Interviewer: What kind of surface does this antibody Fv cover on its target, an immunity 53 family protein from Chitinophagaceae?

Designer: A patch of helices and loops that mixes acidic, polar and aromatic side chains. All structures and binding effects here are computed, and only experiments could confirm them.

Interviewer: The target sequence is: MISWIEQWFFENCDGYWEHENSISIQTSDNPGWIVEIDLSNTQLQDLSIPYSVIEISDRDWIGYSVVNKKFTGVGDIFKLEKIIELFKTLVDKYTGFQ

The starting antibody is: VH: EVQLQQSGPELVKPGASVKMSCKASGYSFTSAPMHWVKQKPGQGLEWIGYITPYYGTTKYNEKFKGKATLTSDKSSSTAYMELSSLTSEDSAVYYCARGNHMRYWGQGTLVTVSA VL: DIVMTQSPATLSVTPGDRVSLSCRASQSIFRRLHWYRQKSHESPRLLIKYANIRISGIPSRFSGSGSGSDFTLSINSVEPEDVGVYYCQNSYEDPRTFGSGTKLEIK

Predicted complex (target, then binder):
């Protein structure tokens, strides 16, 4: 997953876009992860997906949205890779990347 | 802010080789690929290939394999293209263009192959 | 190789006209289609990336649409400065390929 997100980011780099767009990965108080990926000026910029979450327990949950040209993924401590996989699924479905 | 400055025009004889340059400034040279594009006088655009300066890898349009050789020098932020075994079919303007969408273009290098 | 077919080859218009330039790919390329304008004696300039994303600094009268194999560049009110040759370009697979261009000129 790490090399995949690197290649996706590289694909979008043109000498301008990468200075106005970012990927952030942060921990949350739950505890868990928050992943934010700016989609402005990418093939996904018009995608809109309302927030949804699947919560099996306090220690087993994952959610995401695509709103205002931003992917936001959230999940428990063991969901970082799964959040990136969710993003990859969206990219594969809507852009033909890789 | 990204600027691409290409080397000056070349007048060369058939059978010779020519090496042209494309110097990048503004942002990191290695953060995006450098593409090369051919345009014969009064004609359209034809993709030659790219080089990724960070990894040094190249990819060529099959039509230009053996004709064009792409290299780069990270320390001078310069990409190079060498054309070998020149014929009149190689007379064209050659552009460098930066990024996967070719957002920034050099001014072009005119190559004239004349007997 | 993916063949990019542009039409018309030449388009003569009056300032203020709305125009549409067509680009068709020989197979689906999703939205990996870019539009460039080349003015006489200049290098090409990127106008639209990914079919419909206008580049910063390009006037709002330019817009792109389409996905899959059929794409359109629209200029909703042509100005004299818009004269030039317009190229579409496939970036879905290598080799990258350009259409033959549409020349836009003022009557």

Numbering is sequential along each chain, and residues without a VH or VL label are the target's. Is valine in place of VL Phe30, with asparagine in place of VL Tyr50, an upgrade?

Designer: No, a predicted downgrade, so the start remains the baseline. The replacements remove aromatic rings from CDR-L1 and CDR-L2, but neither design docks convincingly enough for contacts to explain the result.

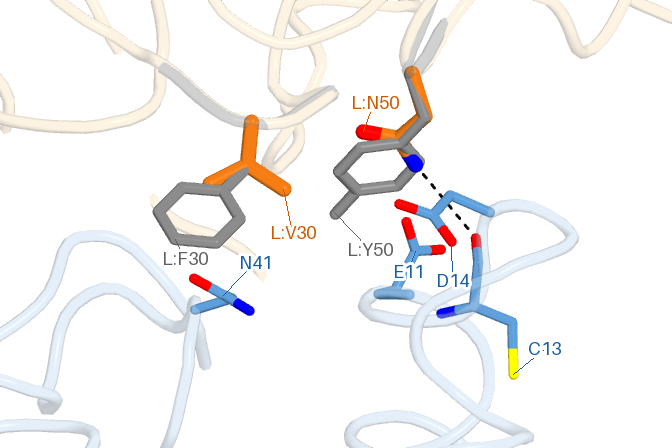
VL Val30 and Asn50 near Glu11, Cys13, Asp14 and Asn41 in an overlay, with old side chains gray, new ones orange and the target blue. Throughout, dashed lines are the polar contacts of just the one model drawn; the text counts only contacts that most of the models share.

Interviewer: Briefly: glutamine in place of VH Tyr55, and binding?

Designer: It improves predicted binding and becomes the baseline. The Fv now has a credible placement, yet this CDR-H2 glutamine makes no lasting target contact, so any benefit is presumably indirect.

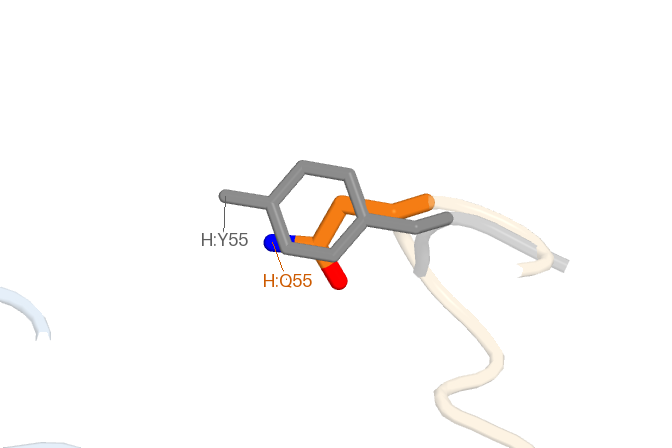
Glutamine in place of VH Tyr55, with no target residue close enough to draw.

Interviewer: Does affinity survive leucine in place of VH His101, glycine in place of VL Phe30 and threonine in place of VL Ser91?

Designer: No, predicted affinity drops sharply, and the placement becomes uncertain. In the baseline, VH His101 in CDR-H3 rests against Asn12 and VL Phe30 against Thr95 and Gly96, while VL Ser91 has no steady contact. No single replacement can be blamed.

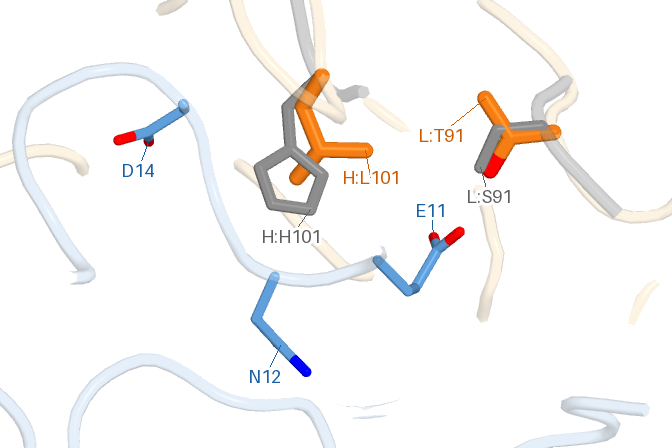
VH Leu101 and VL Thr91 overlaid near Glu11, Asn12 and Asp14.

Interviewer: Suppose we introduce glycine in place of VH Ala32, alanine in place of VL Phe30 and threonine in place of VL Pro95. What happens?

Designer: Binding would probably weaken greatly, with no reliable docking. VH Ala32 only grazes Phe10 and Cys13, and VL Pro95 holds no contact. Besides removing the VL Phe30 ring, these changes might loosen the loops.

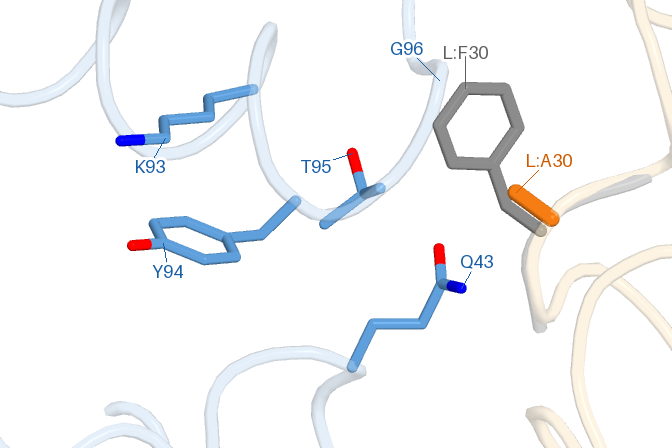
VL Ala30 overlaid near Gln43 and Lys93 through Gly96.

Interviewer: Is methionine in place of VL Phe30, phenylalanine in place of VL Tyr50 and asparagine in place of VL Ile53 an upgrade?

Designer: No, a large predicted downgrade, without a dependable fit. VL Tyr50 hydrogen-bonds to Glu11 and lies against Gln43, and phenylalanine lacks its hydroxyl. VL Ile53 covers Asn41, Thr42 and Gln45, which asparagine may do less well.

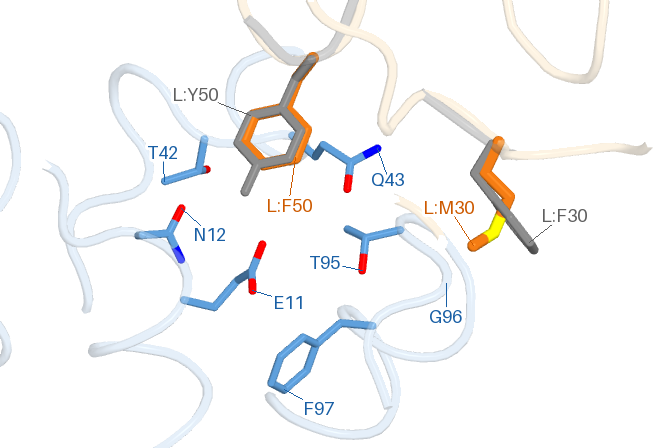
VL Phe50 and Met30 overlaid near Glu11, Gln43, Thr95 and Gly96.

Interviewer: What about glutamate in place of VH Tyr27, lysine in place of VH Arg103 and asparagine in place of VL Tyr50?

Designer: They badly impair predicted binding and leave the docking unresolved. VH Tyr27 rests on Gly15 and His19, while VH Arg103 forms a salt bridge with Asp14 and leans on Tyr16. Lysine keeps the charge but lacks arginine's flat end, and glutamate may be unwelcome on this acidic surface.

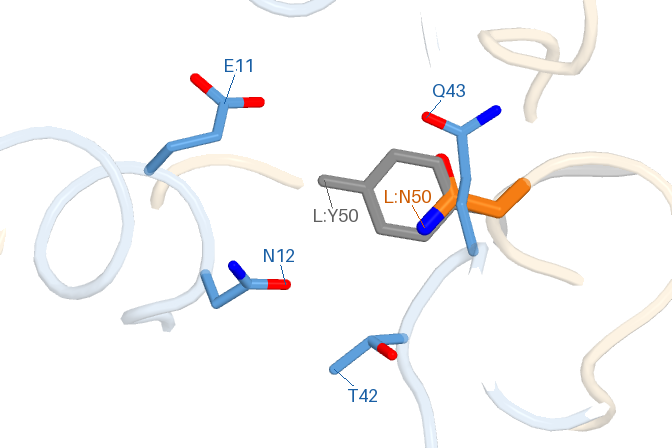
VL Asn50 overlaid near Glu11, Asn12, Thr42 and Gln43.

Interviewer: Does isoleucine in place of both VH Arg103 and VL Phe30 leave affinity intact?

Designer: No, computed affinity falls steeply, and no clear placement emerges. Isoleucine cannot pair with Asp14, a plausible cause, though the packing against Thr95 and Gly96 is also at stake.

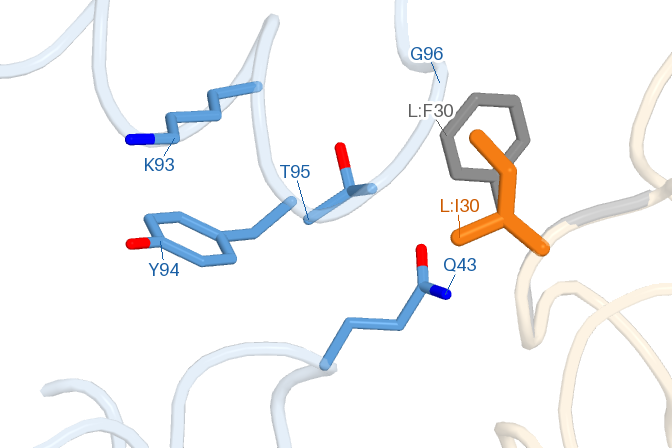
VL Ile30 overlaid near Gln43 and Lys93 through Gly96.

Interviewer: Suppose we put threonine in place of VH Asn100, arginine in place of VL Tyr50 and valine in place of VL Ser56?

Designer: Binding would likely be much weaker, with the orientation again in doubt. VH Asn100 hydrogen-bonds to the backbone of Phe10 and Glu11, which the shorter threonine may not reach. The VL Tyr50 ring goes too, while VL Ser56 only skims Tyr16.

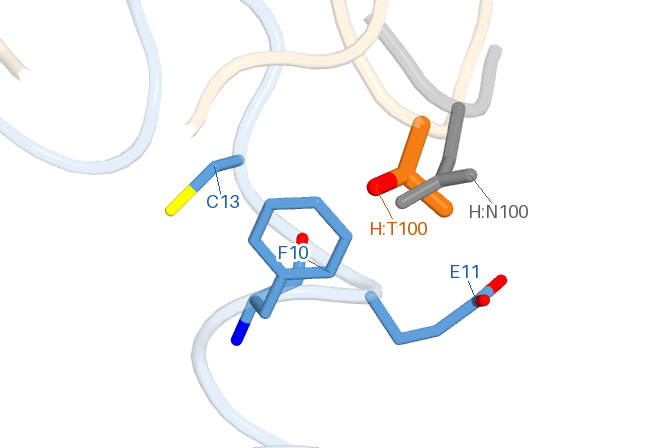
VH Thr100 overlaid near Phe10, Glu11 and Cys13.

Interviewer: Is valine in place of VH Arg98, with leucine in place of both VL Phe30 and VL Arg31, an upgrade?

Designer: Yes, a predicted upgrade, and the new baseline. VH Val98 packs against Asp14, which the arginine only brushed. VL Leu30 meets Thr95 and Gly96 more lightly than phenylalanine, and VL Leu31 grazes Tyr94 as well as Gln43. VH Asn100 trades its backbone bonds for another hydrogen bond to Glu11, and VH Tyr27 leaves His19. The credit can't be divided.

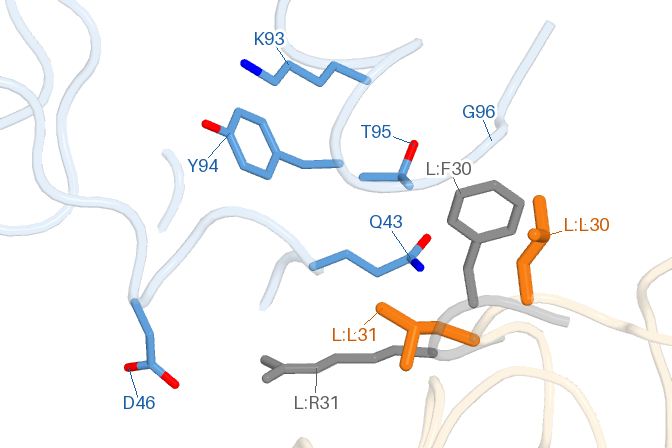
VL Leu30 and Leu31 near Gln43, Tyr94, Thr95 and Gly96.

Interviewer: Briefly: glycine in place of VL Leu30, lysine in place of VL Leu31 and tyrosine in place of VL Arg32?

Designer: Essentially no predicted effect, so the baseline stays. VL Gly30 loses contact, and VL Lys31 just reaches Gln43. VL Tyr32 skims Gln43 and Thr95, giving up the arginine's salt bridge with Glu11 and packing on Phe97. The contacts don't explain why this costs so little.

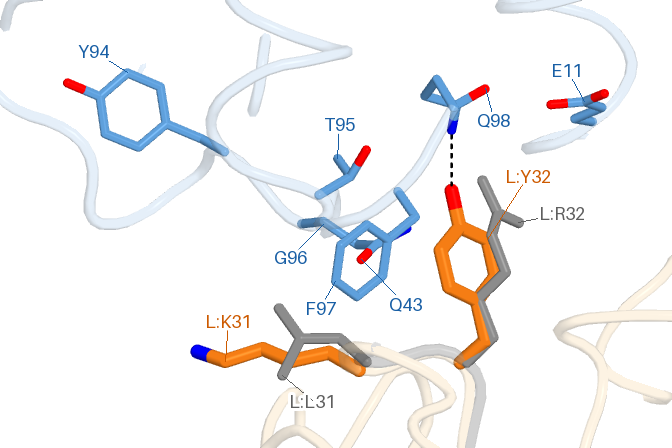
VL Tyr32 and Lys31 near Glu11, Gln43, Thr95 and Phe97.

Interviewer: Does affinity hold with tyrosine in place of VL Leu30 and asparagine in place of VL Leu31?

Designer: Predicted affinity actually rises greatly, and this becomes the baseline. VL Tyr30 lies across Tyr94, Thr95 and Gly96, and VL Asn31 hydrogen-bonds to Gln43, where the leucines made only glancing contact. VL Arg32 also gains a bond to Gln43, and both it and VL Tyr92 settle against Gly96. A broad ring plausibly suits the exposed backbone at glycine, and an amide suits glutamine, though neither is tried alone.

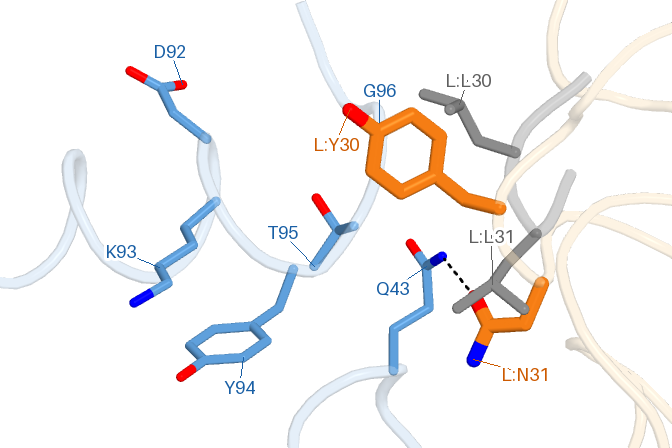
VL Tyr30 and Asn31 near Gln43, Tyr94, Thr95 and Gly96.

Interviewer: Suppose we add alanine in place of both VH Thr52 and VH Gly99, and tryptophan in place of VL Tyr50?

Designer: Binding would probably weaken. VH Ala99 gains packing on Asp14, VL Trp50 adds Thr42 to Gln43, and VL Ser56 closes on Tyr16. But VH Ala52 loosens on Phe10, VH Ala32 leaves Cys13 and Asp14, and VH Tyr104 leaves Tyr16. Those losses seem to outweigh the gains.

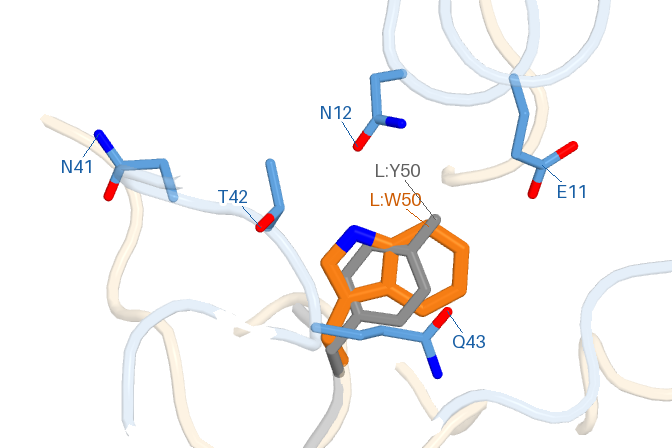
VL Trp50 near Glu11, Asn41, Thr42 and Gln43.

Interviewer: Is valine in place of VH Arg103, with serine in place of VL Tyr92, an upgrade?

Designer: No, a major predicted downgrade, with no trustworthy docking. Valine can't make the Asp14 salt bridge, and serine has no ring to lay on Gly96. Either could matter.

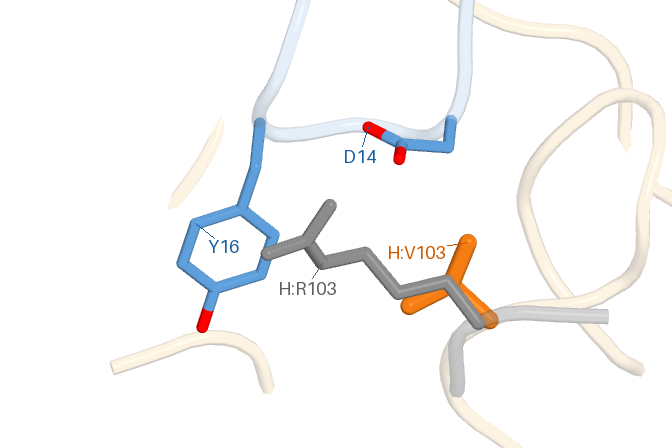
VH Val103 near Asp14 and Tyr16.

Interviewer: And asparagine in place of VH Ser31, arginine in place of VL Tyr50 and valine in place of VL Asn52?

Designer: They severely impair predicted binding, and the placement is unsettled. The baseline's VH Ser31 hydrogen-bonds to Glu18, VL Tyr50 rests on Gln43, and VL Asn52 brushes Asp46. Disturbing the first two seems the likelier cost.

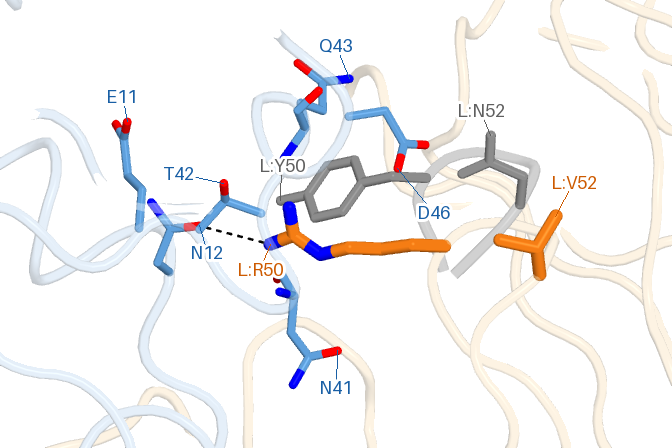
VL Arg50 and Val52 near Glu11, Gln43 and Asp46.

Interviewer: Does leucine in place of VH Val98 leave affinity intact?

Designer: Yes, predicted affinity is about the same, so valine stays. Leucine packs against Asp14, which valine by now only grazes, but that extra nonpolar contact with an acidic residue apparently adds little.

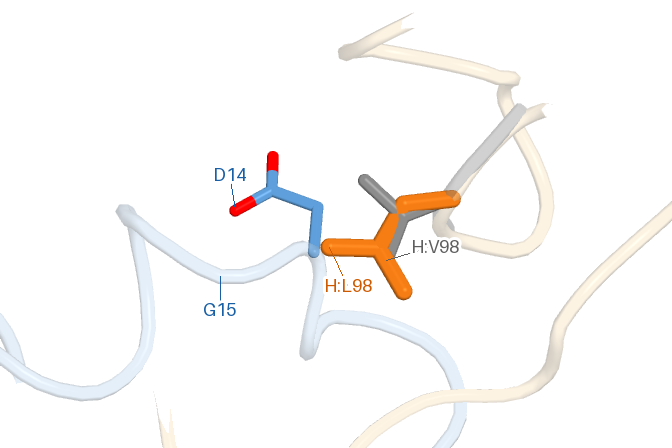
VH Leu98 near Asp14 and Gly15.

Interviewer: Suppose we use glycine in place of VH Pro33, leucine in place of VL Tyr50 and threonine in place of VL Ser56?

Designer: Binding would likely weaken greatly. VL Leu50 still rests on Gln43 and VL Thr56 still skims Tyr16, but VH Gly33 loses most of proline's contact with Phe10. VH His101 also loses its hydrogen bond and packing with Asp14, and VL Tyr30 leaves Tyr94. Removing the rigid proline may shift the whole fit.

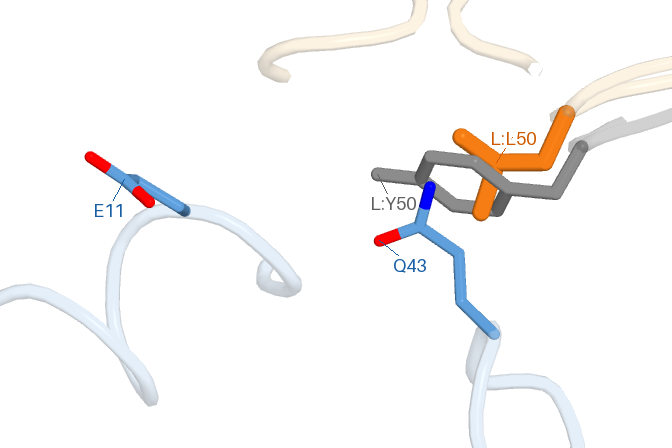
VL Leu50 near Glu11 and Gln43.

Interviewer: Which design comes out best?

Designer: The round eleven design, carrying VH Gln55 and Val98 with VL Tyr30 and Asn31. Its predicted binding is far better than the start's, with moderate confidence in the interface.

Its sequence is: VH: EVQLQQSGPELVKPGASVKMSCKASGYSFTSAPMHWVKQKPGQGLEWIGYITPYQGTTKYNEKFKGKATLTSDKSSSTAYMELSSLTSEDSAVYYCAVGNHMRYWGQGTLVTVSA VL: DIVMTQSPATLSVTPGDRVSLSCRASQSIYNRLHWYRQKSHESPRLLIKYANIRISGIPSRFSGSGSGSDFTLSINSVEPEDVGVYYCQNSYEDPRTFGSGTKLEIK

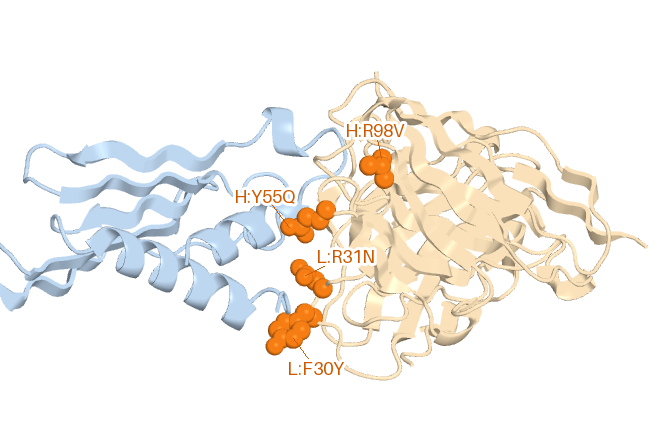
The final complex, with the target pale blue, the binder pale orange and the changed side chains as orange spheres.

Interviewer: What does this target want from a binder?

Designer: The predictions favor polar partners for its acids: VH Arg103 and His101 at Asp14, VH Asn100 and VL Arg32 at Glu11, and VH Ser31 at Glu18. They favor tyrosines at VL 30 and 92 over the stretch from Tyr94 to Gly96, an amide at VL 31 for Gln43, and close packing from VH Pro33 and Thr52 on Phe10 and from VL Ile53 around Thr42. VH 55 does better with glutamine than tyrosine, and VH 98 accepts valine or leucine.

They discourage shrinking the side chains on Phe10 or replacing VH Arg103 or VL Tyr50. Every such variant fares worse, though always alongside other replacements, so each warning is an inference.